# Recognition of a Sphingomonas protein by a nanobody

The target was a putative nucleic-acid-binding protein from Sphingomonas, possibly a single domain of it. Its site spanned helices and adjoining loops, mixing hydrophobic side chains with polar and charged ones.

Target sequence: MRSVDTNVVLRLIVADDKAQVREVQTLLQNEVLHVSLTVLIEVEWVLRSAYGWRRERTAEVLTVLTDLDGLDVEEAAMVRWAAGRLAEGADFADMIHLVAARHMSGFVTFDRSLARGAGEDAPLPVETLGVS

Starting nanobody: QVQLQESGGGLVQAGGSLRLSCAASGSVSRFVTWTWYRQAPGKQREWVATMSVVGIPYYASSVEGRFTLSRDNAKNTVYLQMNSLKPEDTAVYYCNLLQGSDDYWGQGTQVTVSS

Predicted structure:
Amino acid sequence: MRSVDTNVVLRLIVADDKAQVREVQTLLQNEVLHVSLTVLIEVEWVLRSAYGWRRERTAEVLTVLTDLDGLDVEEAAMVRWAAGRLAEGADFADMIHLVAARHMSGFVTFDRSLARGAGEDAPLPVETLGVS
Amino acid sequence: QVQLQESGGGLVQAGGSLRLSCAASGSVSRFVTWTWYRQAPGKQREWVATMSVVGIPYYASSVEGRFTLSRDNAKNTVYLQMNSLKPEDTAVYYCNLLQGSDDYWGQGTQVTVSS
Repeated sequence: MRSVDTNVVLRLIVADDKAQVREVQTLLQNEVLHVSLTVLIEVEWVLRSAYGWRRERTAEVLTVLTDLDGLDVEEAAMVRWAAGRLAEGADFADMIHLVAARHMSGFVTFDRSLARGAGEDAPLPVETLGVS
Repeated sequence: QVQLQESGGGLVQAGGSLRLSCAASGSVSRFVTWTWYRQAPGKQREWVATMSVVGIPYYASSVEGRFTLSRDNAKNTVYLQMNSLKPEDTAVYYCNLLQGSDDYWGQGTQVTVSS
């Protein structure tokens, strides 16, 4: 099973280069492709910053990626959770940081908005520093 | 092998609407890209709209806001809803399915918009 970069994933979403789309589709016909958490962070950022996508549309597509049989998305269930938080206003990269650390005893931050974005179903305890 | 069947073309007055369908049969992959092209007599074939693997539609600037591309995966079918039609939309519309390295084409369906 091979892992793919951000541009390979983008060809499944944004069909703006027919030759590259054809190559990615050919890979999927012959093998399952791994998608890492860090690639998903970059995918969200590119869709938002380069393509002007709204968070709801981006969250929907990130969820669709976790359900494609040809993709083995790292921590797919927790990525779906993170996509749900994105749709509700959270920063996607912050949620993926929690997913990546989910087996640790806690997550420490100075950012109150990170803890608020994670909500009650956060994958691990979140402590916000600097509160009196 | 994949076969495409286009339908829904016809004659319509300017300002009217038509809905084109393209149904795929045979060994259709889950990982396909659908594209509509059109070709007026004496002109080069023009890209109209594309549906990405994950179901996101994209449109040529000449049709954006007037045409809507949708997909029914259970039927292996895409639809092109064409609203506010203009005489310059008159063309043969072709459906293309990209499946890996293979391109499949329909026979085309004629759309004629009278003034």

Numbering runs sequentially along each chain, without an antibody scheme. The nanobody began with all three binding loops engaged: CDR1 near target L28 and D69, CDR2 near L12 and I13, and CDR3 along K18 to T26. Structures and outcomes were computed rather than measured, with each effect on binding judged from a prediction model's score for the interface. Every trial altered the current lead, initially the starting nanobody, and was compared with it.

## 1. V54F

In CDR2, V54 rested against target L12, I13 and V64 and shared a backbone hydrogen bond with L12. V54F was predicted to weaken binding greatly. No reliable pose emerged, so the cause was uncertain, although a rigid aromatic ring may have been too bulky here.

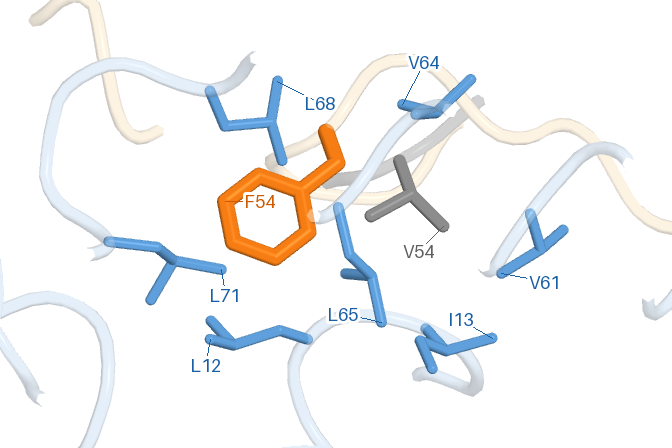
V54F is shown near target L12, I13 and V64, with the old side chain gray, the new one orange and target residues blue. Throughout, dashed lines are the polar contacts of just the one model drawn; a bond that most other predictions lack is treated as absent in the text.

## 2. V54L

V54L put leucine into the same hydrophobic patch, and the score stayed about level. L54 kept the backbone bond and reached target L65 and L68, but neighboring binder V53 lost its own bond to L12. Gains and losses may have cancelled, and valine stayed.

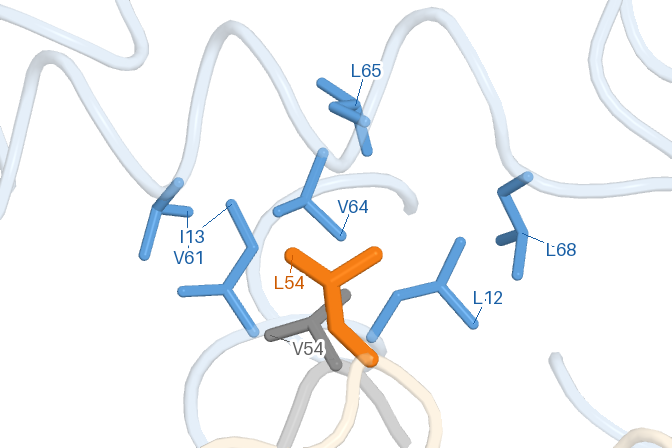
V54L is shown among target I13, V64, L65 and L68.

## 3. Q99D

Q99, in CDR3, only grazed target Q25 and Q29. Q99D was superior by the score and became the current lead. D99 hydrogen-bonded to Q29, including through the backbone, while binder F31 gained a backbone bond to Q25. The shorter side chain probably fitted this polar surface more closely.

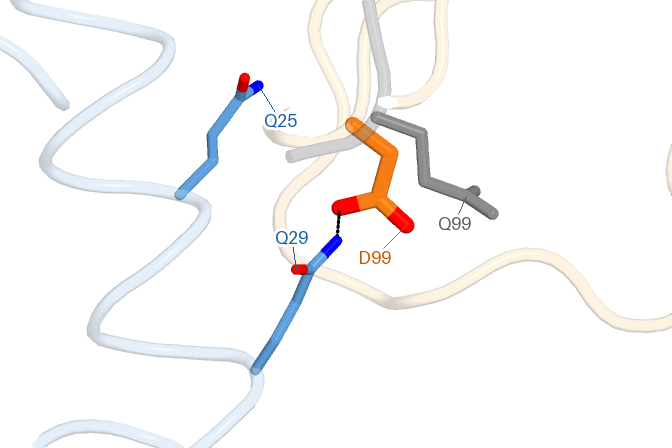
Q99D is shown beside target Q25 and Q29.

## 4. I56V+S101L

I56, in CDR2, lay against target W53 and V61, while S101, in CDR3, skimmed R22 and T26. Together the changes left predicted binding essentially unchanged and were set aside. V56 kept W53 but lost V61, and L101 remained peripheral, apparently finding little to bury itself against.

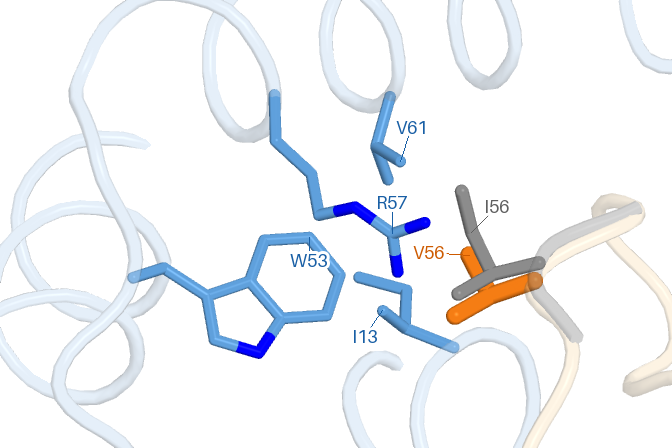
I56V is shown near target W53 and V61.

## 5. D99H+S101D

This pair replaced D99, hydrogen-bonded to target Q29, and S101, at the fringe of R22 and T26. The variant was far inferior by the score. Its placement was too uncertain to interpret; losing the Q29 bonds may have mattered, but neither change could be blamed alone.

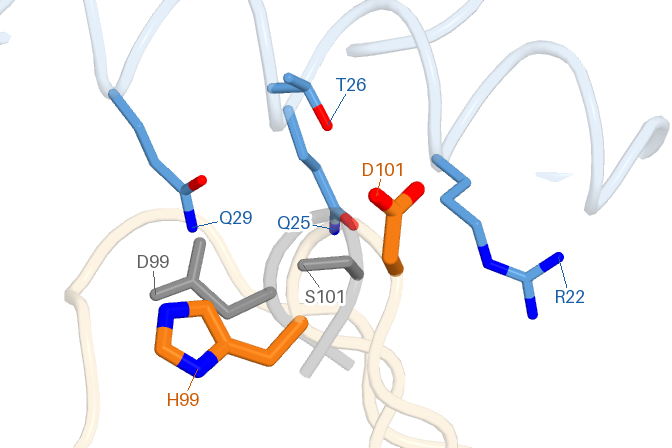
D99H+S101D is shown with target R22, Q25, T26 and Q29.

## 6. I56S

I56S exchanged the hydrophobic side chain touching target W53 and V61 for a small polar one. Predicted binding hardly moved, and isoleucine was retained. S56 hydrogen-bonded to target R57 instead, suggesting that this position could serve either kind of neighbor.

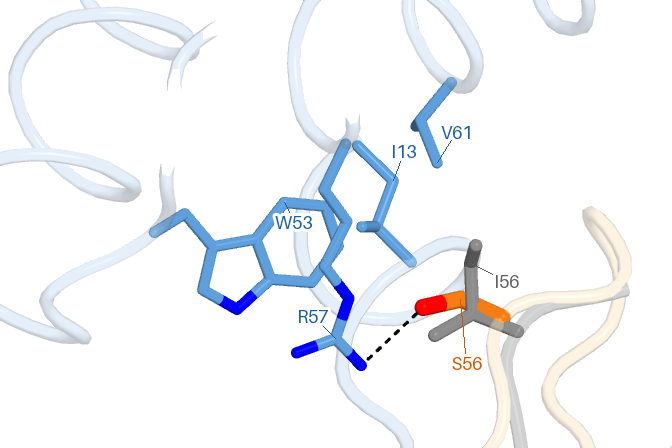
I56S is shown near target W53, R57 and V61.

## 7. G100H+S101G

In CDR3, G100 made backbone hydrogen bonds with target R22 and Q25, while S101 had only marginal contacts. Changing both was predicted to weaken binding sharply. H100 leaned against Q29 but lost the R22 bond, and binder D99 lost a bond to Q29. A side chain at 100 may have displaced the loop, though the new glycine could also have loosened it.

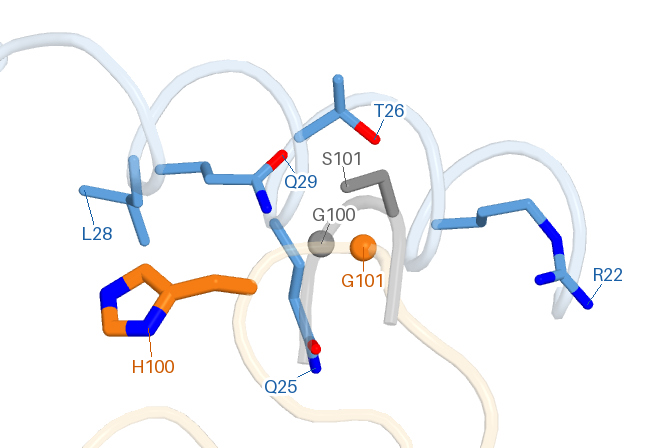
G100H+S101G is shown near target R22, Q25 and Q29, with the old binder laid onto the new pose.

## 8. V54A

V54A trimmed the valine lying against target L12, I13 and V64. By the score it was neither superior nor inferior, so the current lead stood. A54 preserved the L12 backbone bond and the I13 contact. Since alanine, valine and leucine fared alike, the backbone bond plausibly mattered more than filling the patch.

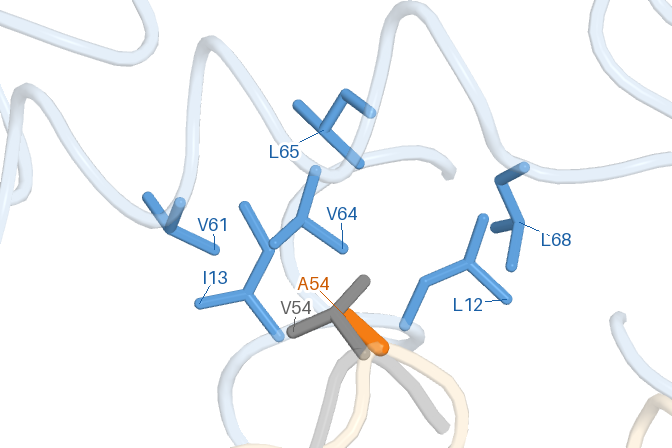
A54 replaces valine in this view of V54A near target L12, I13 and V64.

## 9. V32L

V32, in CDR1, brushed target Q25. V32L made no appreciable difference to predicted binding and was not kept. Leucine was equally detached, and although binder D103 lost a salt bridge to target R22, the shifts elsewhere had little net effect.

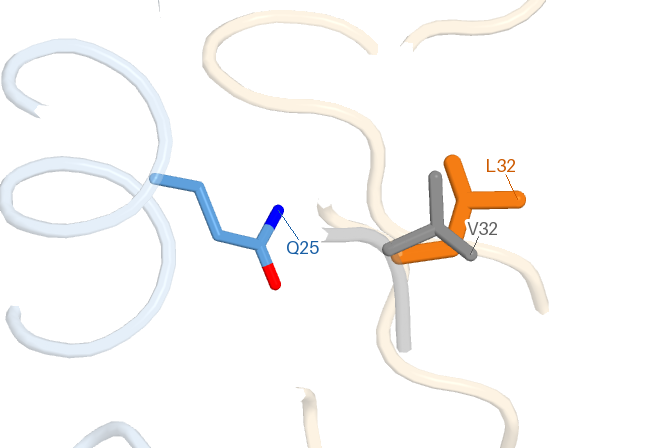
V32L is shown beside target Q25.

## 10. F31Y+L98M

F31, in CDR1, lay against target L28 and G70, and L98, in CDR3, against K18 and R22; both made backbone hydrogen bonds with Q25. The pair was predicted to strengthen binding and was carried forward. Y31 added contact with L68 and a hydrogen bond to the G70 backbone, while M98 reached V21. Tyrosine offers a hydroxyl without sacrificing the ring, and methionine flexes to fit uneven surfaces, so either or both could have helped.

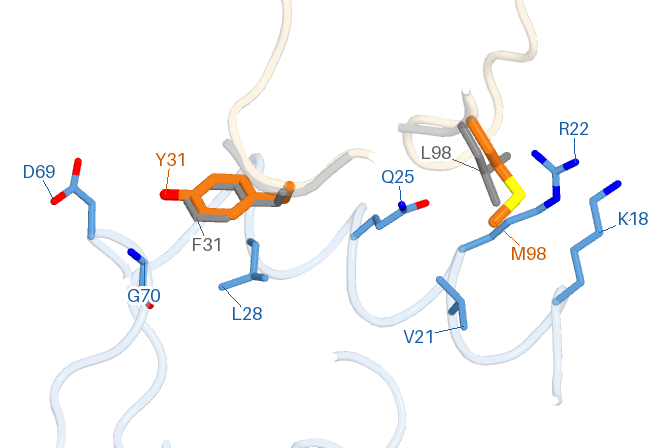
F31Y+L98M is shown with target K18, V21, R22, L28 and G70.

## 11. Y31E+S52T

Y31 covered target L28, L68 and G70, while S52, in CDR2, touched I13 and hydrogen-bonded to its backbone. The double change proved inferior by the score. E31 lost L68 and G70 and brought its negative charge close to target D69, a likely repulsion. T52 kept the I13 bond, but binder V53 lost its backbone bond to L12, so both positions remained suspect.

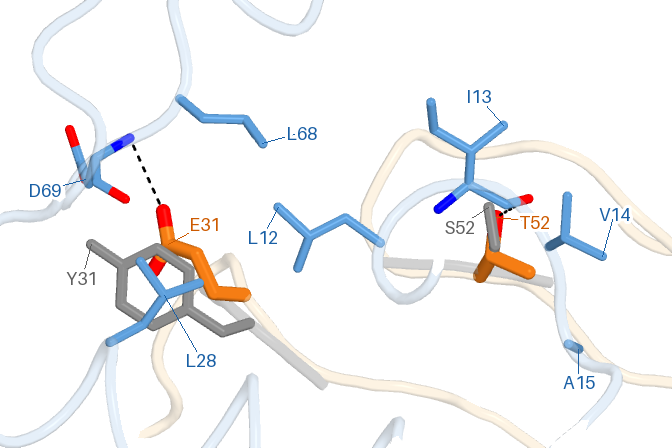
Y31E+S52T is shown near target I13, L28, L68 and D69.

## 12. S52E+Y58T

Both S52 and Y58, in CDR2, hydrogen-bonded to the backbone of target I13, and Y58 also contacted V14. Replacing them brought a large predicted weakening of binding. E52 bonded to the A15 backbone instead, and T58 merely grazed R57. With the I13 bonds and the V53 bond to target L12 gone, CDR2 had probably lost its anchorage.

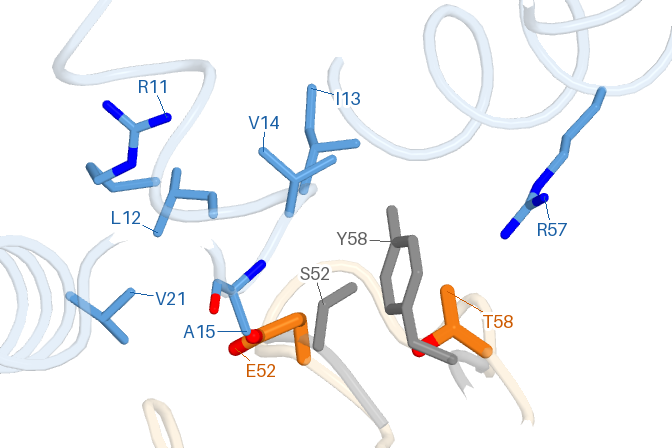
S52E+Y58T is shown with target I13, V14, A15 and R57.

## 13. T50D

T50, in CDR2, had only faint contact with target A15. T50D scored about the same as the current lead and was dropped. D50 formed a salt bridge with target K18, but binder Y31 lost its bond to G70. That loss, or the cost of stripping water from the charges, may have offset the bridge.

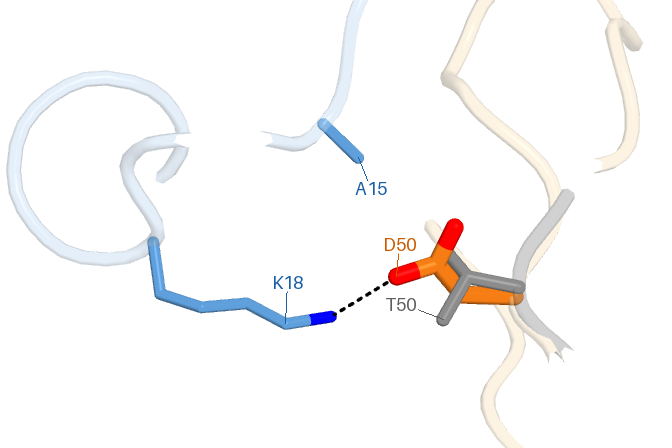
T50D is shown beside target A15 and K18.

## 14. S52A+D103I

S52 hydrogen-bonded to the target I13 backbone, and D103, in CDR3, formed a salt bridge with R22. Making both nonpolar was predicted to weaken binding. Both interactions disappeared, as did the bonds from binder Y31 to target Q25 and G70. The missing polar partners were a plausible cause, though their shares could not be separated.

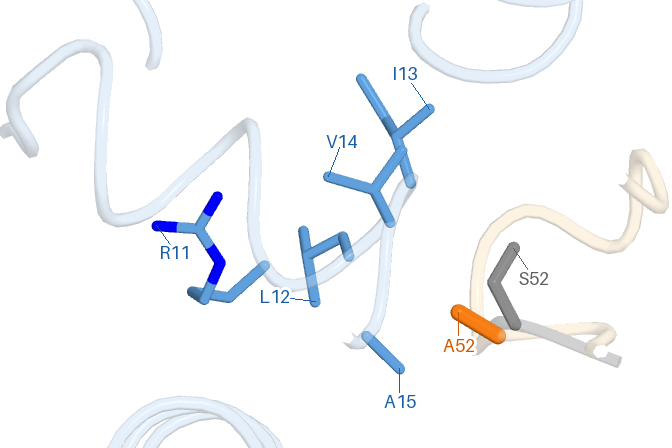
S52A is shown near target L12, I13 and V14.

## 15. S52R

S52R alone replaced the small hydroxyl-bearing residue at target I13 with a long, positive one. The result was far inferior by the score. The model could not settle on a pose, but arginine probably lacked room so close to the target backbone.

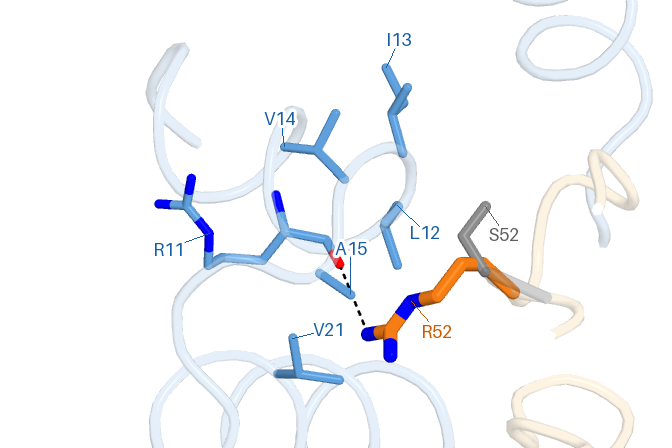
S52R is shown with target R11, L12, I13 and V14.

## 16. G100L+D102T

G100 made backbone bonds with target R22 and Q25, whereas D102, also in CDR3, scarcely met R22. Predicted binding weakened greatly with this pair. L100 pressed against Q25 and Q29 and lost the Q25 bond, while T102 stayed marginal and CDR2 contacts shifted. As in trial 7, bulk at 100 may have disturbed the fit, although that change was never isolated.

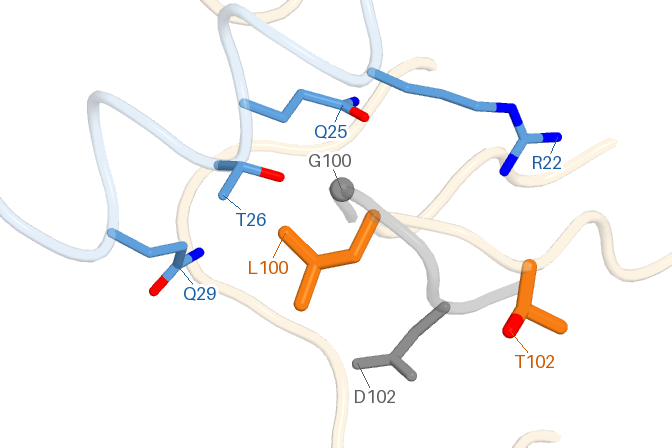
G100L+D102T is shown near target R22, Q25 and Q29.

## 17. S101Y

S101 still sat at the edge of target R22 and T26. S101Y was superior by the score and became the current lead. Y101 lay against Q29 and hydrogen-bonded to N30, while binder D99 gave up a bond to Q29 and gained a backbone bond to R22. Tyrosine's reach and polar tip probably engaged surface that serine, and leucine in trial 4, had missed.

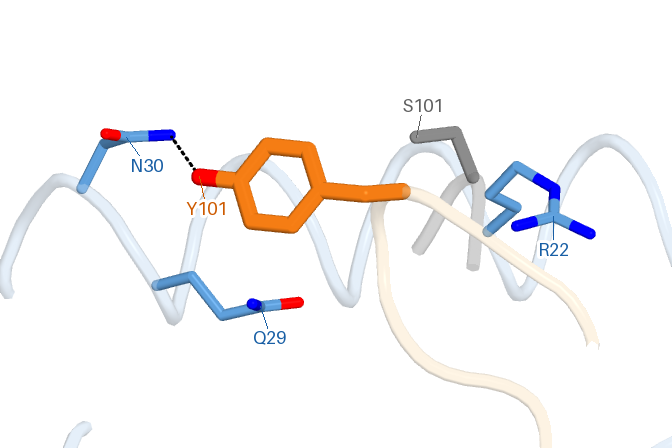
S101Y is shown with target R22, Q29 and N30.

## The final design and what the target favored

The best design overall carried F31Y+L98M+Q99D+S101Y. It had a confidently predicted interface and was far superior to the start by the score.

Final nanobody: QVQLQESGGGLVQAGGSLRLSCAASGSVSRYVTWTWYRQAPGKQREWVATMSVVGIPYYASSVEGRFTLSRDNAKNTVYLQMNSLKPEDTAVYYCNLMDGYDDYWGQGTQVTVSS

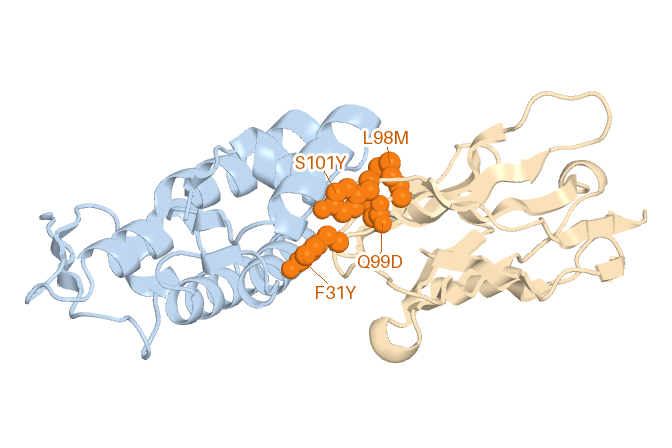
The final complex is shown with the target pale blue, the binder pale orange and side chains differing from the start as orange spheres.

In CDR2, the predictions favored preserving hydrogen bonds to the backbone of target L12 and I13, made by binder S52, V53, V54 and Y58. Position 54 accepted small or medium aliphatic side chains, and 56 accepted isoleucine or serine. In CDR1, they favored an aromatic residue at 31 over target L28 and G70, with R30 paired to D69.

In CDR3, the favored design placed hydrophobic methionine at 98 against target V21, aspartate at 99, glycine at 100, tyrosine at 101 reaching Q29 and N30, and an acid at 103 facing K18 and R22.

The predictions argued most directly against phenylalanine at 54 and arginine at 52. Paired changes also cautioned against other replacements of S52, shortening Y58, bulk at 100, an acid at 31 near target D69, and removing the acids at 99 or 103.